Designing a minibinder against deoxyhypusine synthase

A phenylalanine on one helix of deoxyhypusine synthase stood out at this site, touched by both helices and a strand of the starting minibinder. Nearby, the binder's two main strands paired with the target's backbone. The structures were all models, so every effect on binding described here is a prediction, not a measurement.

Target sequence: MPILEQMVDEQETQGGGWTPSRMIARLGKEINNPESVCYWAQKNNIPVLSPALTDGSLGDMIFFHSYKRPGLVLDIVEDLRLINTQAIFARKTGMIILGGGLVKHHIANANLMRNGADFSVYVNTAQEFDGSDSGARPDEAVSWGKIRMDATPVKVYADASLVFPLLVAETFAQRADAFLSEMPAE

Starting binder: GPPSARTAADAIRRLAPEPGSTFFLGFRHRDPDGNRSELILIIRREQITPEAVPLLRAVARDMRNQ

Here is the predicted structure of the unmutated complex.
Amino acid sequence: MPILEQMVDEQETQGGGWTPSRMIARLGKEINNPESVCYWAQKNNIPVLSPALTDGSLGDMIFFHSYKRPGLVLDIVEDLRLINTQAIFARKTGMIILGGGLVKHHIANANLMRNGADFSVYVNTAQEFDGSDSGARPDEAVSWGKIRMDATPVKVYADASLVFPLLVAETFAQRADAFLSEMPAE
Amino acid sequence: GPPSARTAADAIRRLAPEPGSTFFLGFRHRDPDGNRSELILIIRREQITPEAVPLLRAVARDMRNQ
Repeated sequence: MPILEQMVDEQETQGGGWTPSRMIARLGKEINNPESVCYWAQKNNIPVLSPALTDGSLGDMIFFHSYKRPGLVLDIVEDLRLINTQAIFARKTGMIILGGGLVKHHIANANLMRNGADFSVYVNTAQEFDGSDSGARPDEAVSWGKIRMDATPVKVYADASLVFPLLVAETFAQRADAFLSEMPAE
Repeated sequence: GPPSARTAADAIRRLAPEPGSTFFLGFRHRDPDGNRSELILIIRREQITPEAVPLLRAVARDMRNQ
């Protein structure tokens, strides 16, 4: 990947460190695809984190590139600081978890830094919820902090592909219009 | 949508007007090549603008392609 070569060059010449989230933002910019989540996230300066970034095909590409040009460093601690800091200094927080996964645990741990989120929404099928903790993250089922950390979780027993568009239409899309009308014209 | 989805929307609506609110959106991302990753979006209330609507549409597309 030419992007990996550029990242090593920039790391060496500019002294800047890379993080998984900054790599994802750079990839989103270079993909330049209006259907891409990562493209629109970086265009809006919305951080995208991937706690298991090296566990997959991108990790394979990073590994193969390291034979060609070693020395790329991704600072996972800086991204941990990022998510924890965003939780700590927010006035209110919400967790929105679509499907099962590792990210539920990562988000919940960040919100522990502020004694829990103000709300949490989990959207999974009934089968995903019915496994012991296989569909439910361990911190949801057994966490002592759920009593101390957040409001009562909202569990939606449905396919996220059906529910999430409705959530967006009823919440963020309406708020975006109102938010825009409240901003002064530049 | 189902009653639980409306409850979730109501909870989100209570936070949406709050300055300084932050949403953590976790989901599984699948690109056109079928590669999967678990992603977190950190979305501050001030970033919920018409320019962010395409982001939310792209996330919804990922959910449909699961």

That phenylalanine was the target's F172. All changes were made in the binder, and each variant was built on and compared with the running best, initially the starting design.

1. P2->R + P17->N + E51->D was predicted to boost binding and became the running best. Binder N17, ending the first helix, hydrogen-bonded to target R175, which the proline had only grazed. R2 made no lasting contact, and D51 kept its backbone hydrogen bond to target N44. The new polar link may explain the gain, though it was not tested alone.

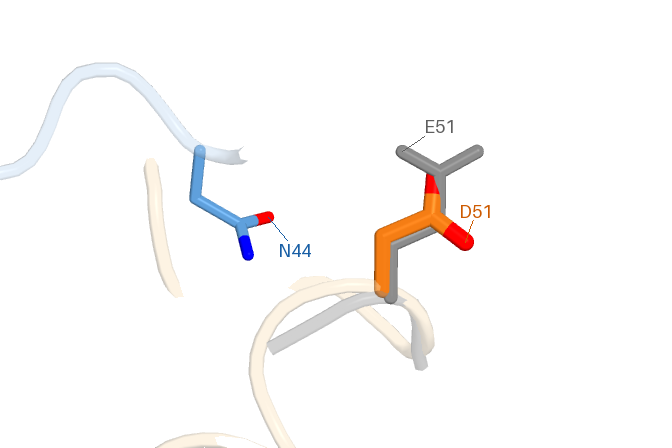
E51->D beside target N44, with the old side chain gray, the new one orange and the target's residues blue. In every panel, a dashed line is a polar contact in that particular model; the discussion ignores those that don't recur across predictions.

2. I40->Y + I48->L was predicted to be harmless but no better, and was not kept. On the second strand, the tyrosine retained the backbone pairing with target L49 and the packing on P51, H106 and I107, but lost I83 and V103. The loop leucine met target F172 and R175 just as isoleucine had.

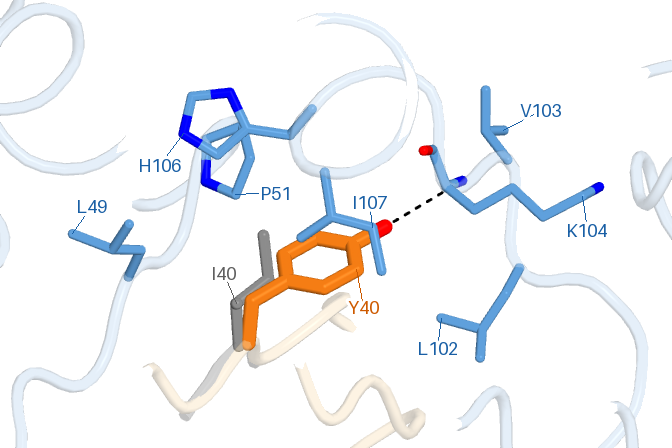
I40->Y with target L49, P51, V103, H106 and I107.

3. L15->F + E38->L + I48->V was predicted to be harmful and was dropped. The second-strand glutamate had hydrogen-bonded to the backbone of target L102 and V103, which a leucine side chain cannot do, and a new backbone bond to target S50 apparently did not compensate. Binder F15 traded target T93 for D118 and F119, while V48 lost target R175, so the cost may have been shared.

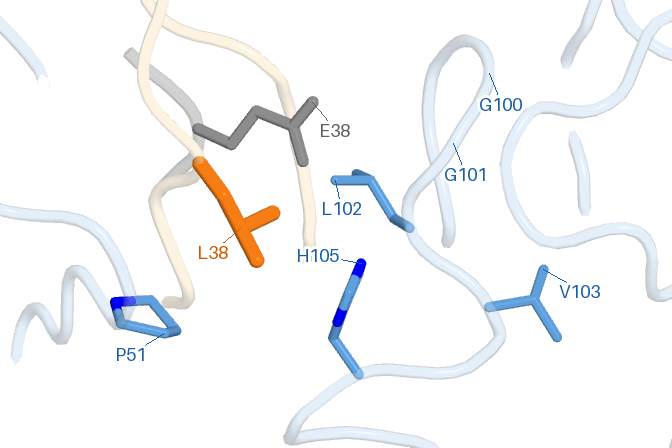
E38->L with target G100, G101, L102 and V103.

4. A11->L + N35->R was predicted to be advantageous and became the running best. Where the second-strand asparagine had merely brushed target S57, arginine lay against G56 and formed a salt bridge with D60. In the first helix, leucine offered target F119 more hydrophobic surface than alanine had. Either change could have supplied the gain.

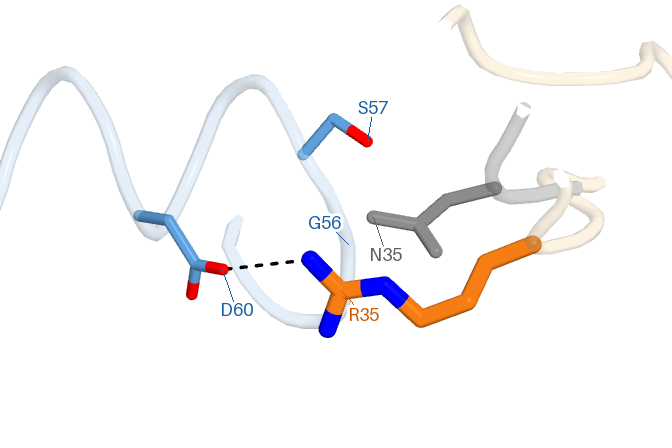
N35->R with target G56, S57 and D60.

5. Binding was predicted to be essentially unchanged by P32->A + S37->V, so the running best stood. The loop alanine gave up a glancing contact with target S57, and the strand valine only skimmed target D55 and G56. Both positions seemed peripheral.

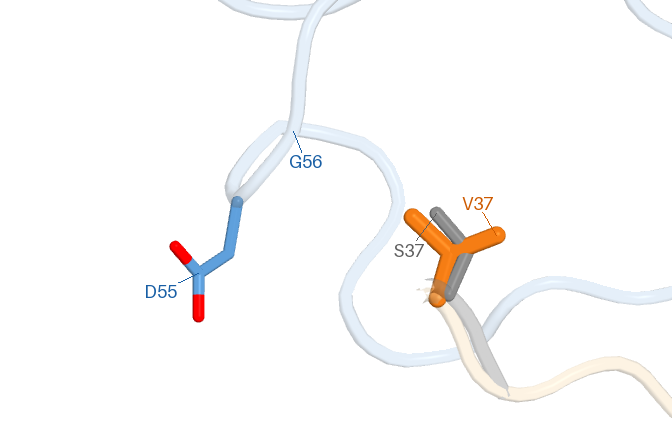
S37->V near target D55 and G56.

6. S21->L + P50->H + A58->L was predicted to be severely damaging and was discarded. Binder L21, in a loop, added target T93 and F119 to its contact with K92. In the second helix, H50 lost target F179, and L58 spread from target V37 onto E35 and S36. The first helix's packing also shifted, perhaps through crowding, but the contacts did not explain so large a loss.

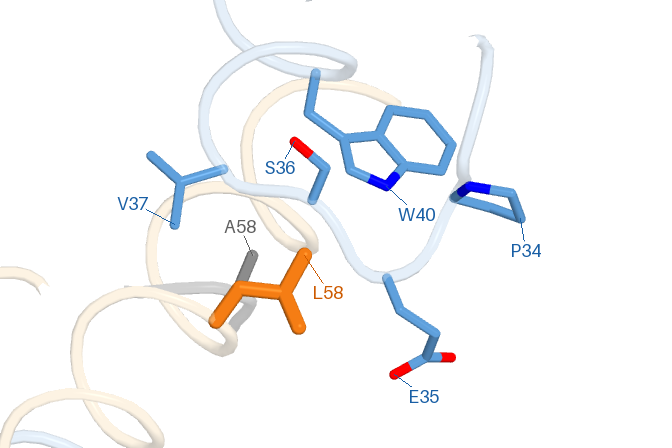
A58->L with target E35, S36, V37 and W40.

7. L11->Q + I42->R was predicted to diminish binding and was not retained. The second-strand isoleucine had packed against target L49, I83 and Q86. Arginine hydrogen-bonded to Q86 but left L49 and I83, probably a poor exchange on this hydrophobic patch. Binder Q11 still touched target F119, though with a more polar side chain.

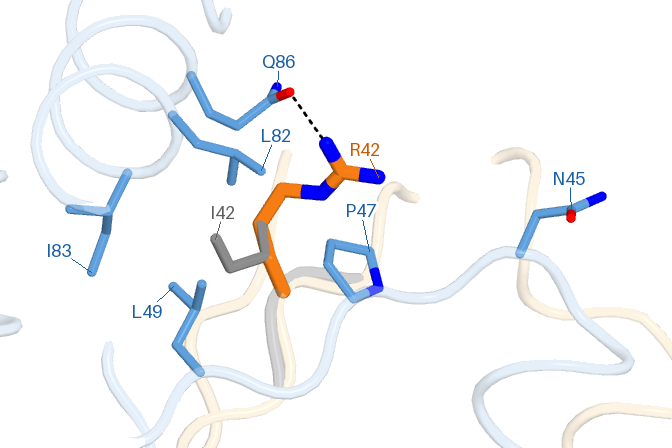
I42->R with target P47, L49, I83 and Q86.

8. E18->K + P54->A was predicted to be tolerated, without displacing the running best. Reversing the loop's charge broke a salt bridge with target R91 and put lysine near the like-charged target K92, although salt bridges appeared elsewhere. In the second helix, alanine rested on target W40 as proline had.

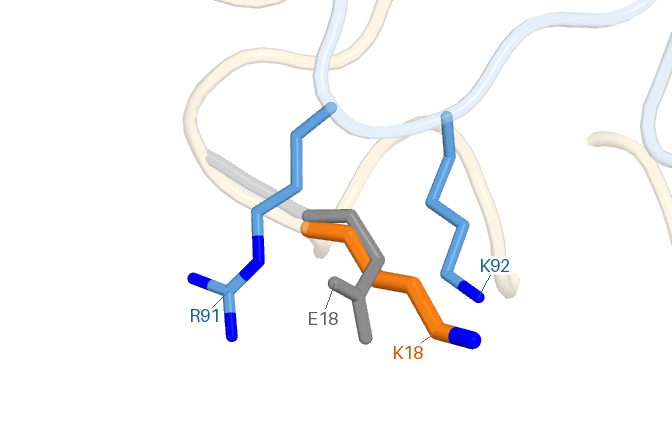
E18->K beside target R91 and K92.

9. For R35->G + M63->Q the predicted effect was neutral, and neither change was kept. Glycine gave up target G56 and the salt bridge with D60. Near the end of the second helix, glutamine held on to target L98, A160 and S161 but lost F164. The salt bridge thus looked dispensable, a reason not to credit it alone for variant 4.

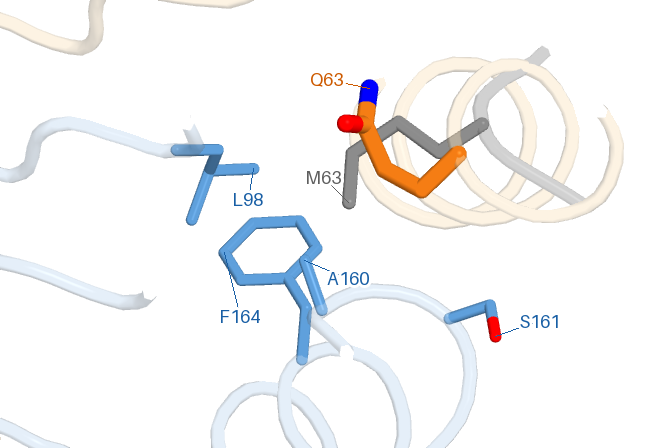
M63->Q with target L98, A160, S161 and F164.

10. F27->A + I42->N was predicted to be damaging and was set aside. Like arginine before it, asparagine at 42 hydrogen-bonded to target Q86 while losing L49 and I83. The first-strand alanine kept target L98 but no longer reached V37. Lost hydrophobic packing was the likely cause, although neither polar replacement at 42 had been tried alone.

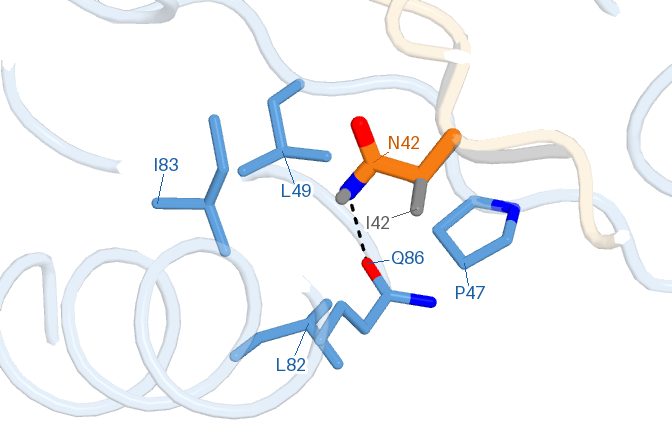
I42->N with target P47, L49, I83 and Q86.

11. P50->A + V53->L was predicted to make little difference and was not adopted. At the start of the second helix, alanine lost the proline's packing on target F179 and L180. Leucine settled against target F172, A173 and A176, where valine had made only faint contact. The two effects may have cancelled.

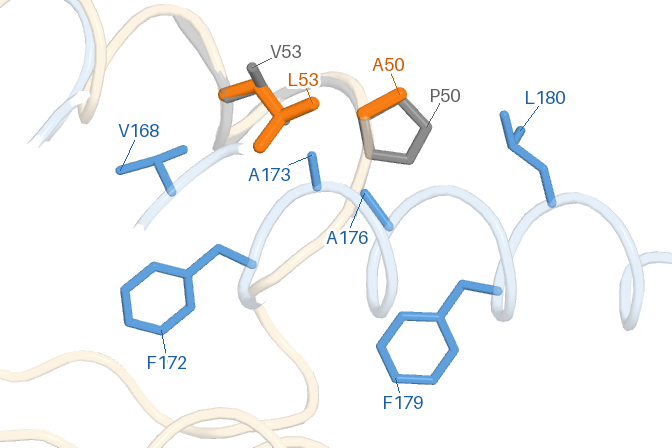
P50->A + V53->L with target F172, A173, A176, F179 and L180.

12. L15->V + L55->M was predicted to be harmless, leaving the running best in place. The shorter valine in the first helix kept target F119 but lost K92 and T93. Methionine in the second helix kept target W40, A41 and I46 but lost V37. Staying hydrophobic may have been enough at both positions.

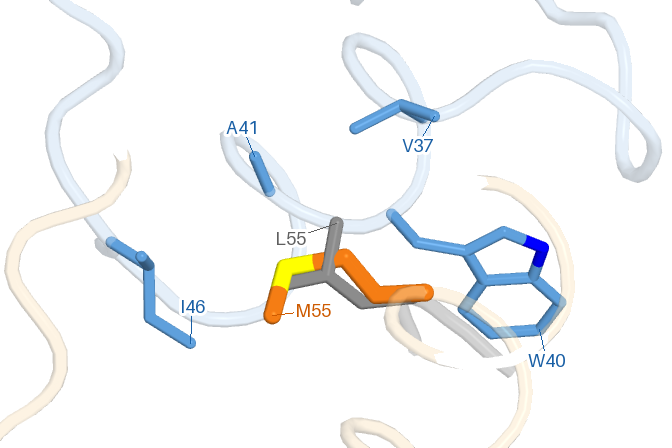
L55->M with target V37, W40, A41 and I46.

13. No clear shift in binding was predicted for P3->H + S37->V + M63->L, and it was not carried forward. Leucine reproduced methionine's contacts with target L98, A160, S161 and F164. Histidine, early in the first helix, only grazed target V154 through V156, and the binder's V37 found no stable partner.

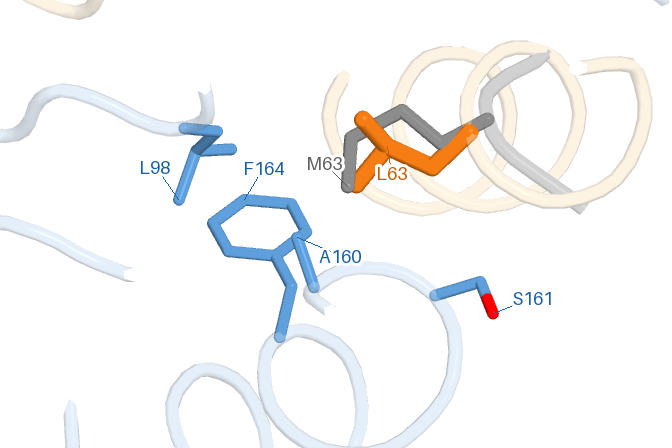
M63->L with target L98, A160, S161 and F164.

14. I12->E + I43->L was predicted to be harmful and was dropped. From the first helix, I12 had nestled among target I96, F119, T171 and F172, whereas glutamate retained only T171. Since the strand leucine preserved the contact with target I46, a charge in this hydrophobic pocket was the likelier cause.

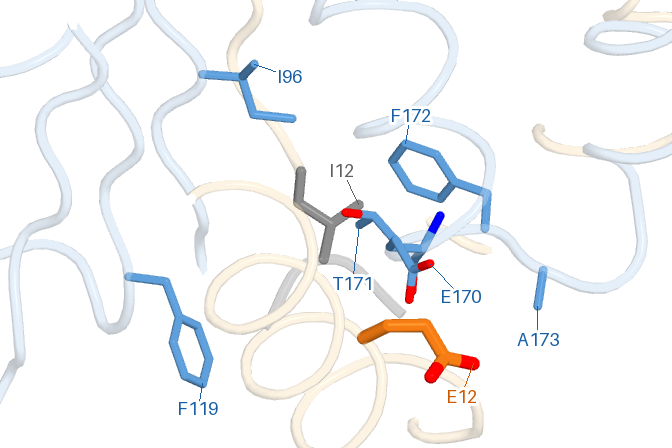
I12->E with target I96, F119, T171 and F172.

15. Binding was predicted to diminish with R44->K + L56->Q, so the running best stayed. Lysine, ending the second strand, brushed target Q86 as arginine had. In the second helix, glutamine kept target V168 but lost F172, and binder I12 also came away from that ring. A polar amide probably suited this nonpolar surface poorly.

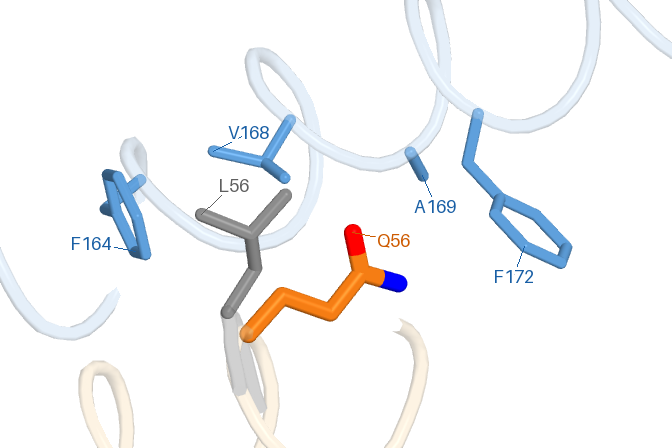
L56->Q with target F164, V168, A169 and F172.

16. T7->D + R13->N + F24->W was predicted to be very harmful and was discarded. In the first helix, aspartate nearly lost target V154, while asparagine kept the hydrogen bond to the backbone of target E170 and added T171. The first-strand tryptophan retained phenylalanine's contacts with target I83, Q86, A87, T93 and I107 and also reached A110. Its bulk may have strained the pocket, but the contacts left the size of the loss unexplained.

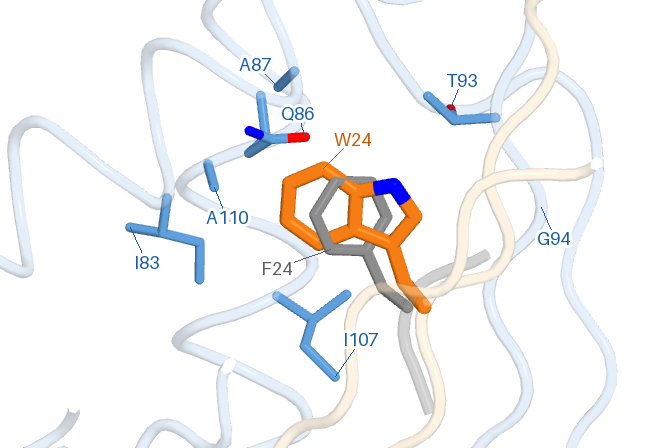
F24->W with target I83, Q86, A87, T93, I107 and A110.

The best design overall was variant 4, carrying P2->R + A11->L + P17->N + N35->R + E51->D. It was predicted to bind better than the start, with a confidently modeled interface.

Final binder: GRPSARTAADLIRRLANEPGSTFFLGFRHRDPDGRRSELILIIRREQITPDAVPLLRAVARDMRNQ

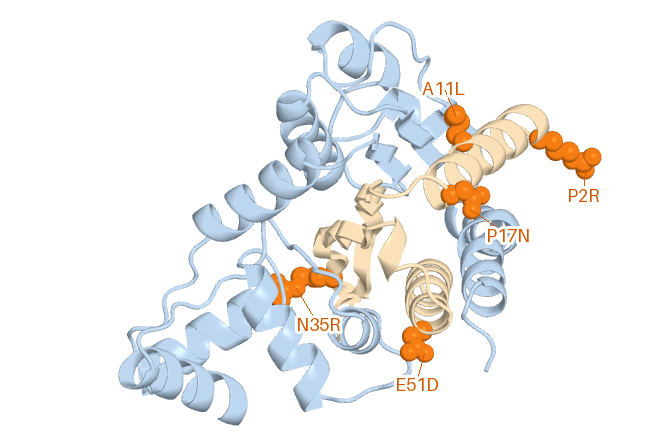
The final complex, with the target pale blue, the binder pale orange and the side chains that differ from the start as orange spheres.

The predictions favored a binder that paired strands with this target and covered its hydrophobic patches. Binder T22, F24 and G26 bonded to the target backbone from K92 to L98, and binder I40 and I42 to target L49 and P47. The preferred side chains were aliphatic at binder 12 and 56, against target F172, and at 42, against target L49 and I83. Glutamate was favored at 38, facing the backbone of target L102 and V103, and phenylalanine at 24 and 27. L11, N17 and R35 arrived in improved variants, though none was shown to help alone.

Binder positions 18, 32, 37, 54 and 63 looked permissive, and 15, 40 and 55 accepted certain other nonpolar or aromatic residues. The predictions argued against polar or charged residues at 12, 42 and 56, a nonpolar one at 38 and, more tentatively, extra bulk at 21, 24 and 58, bearing in mind that every change had been made alongside others.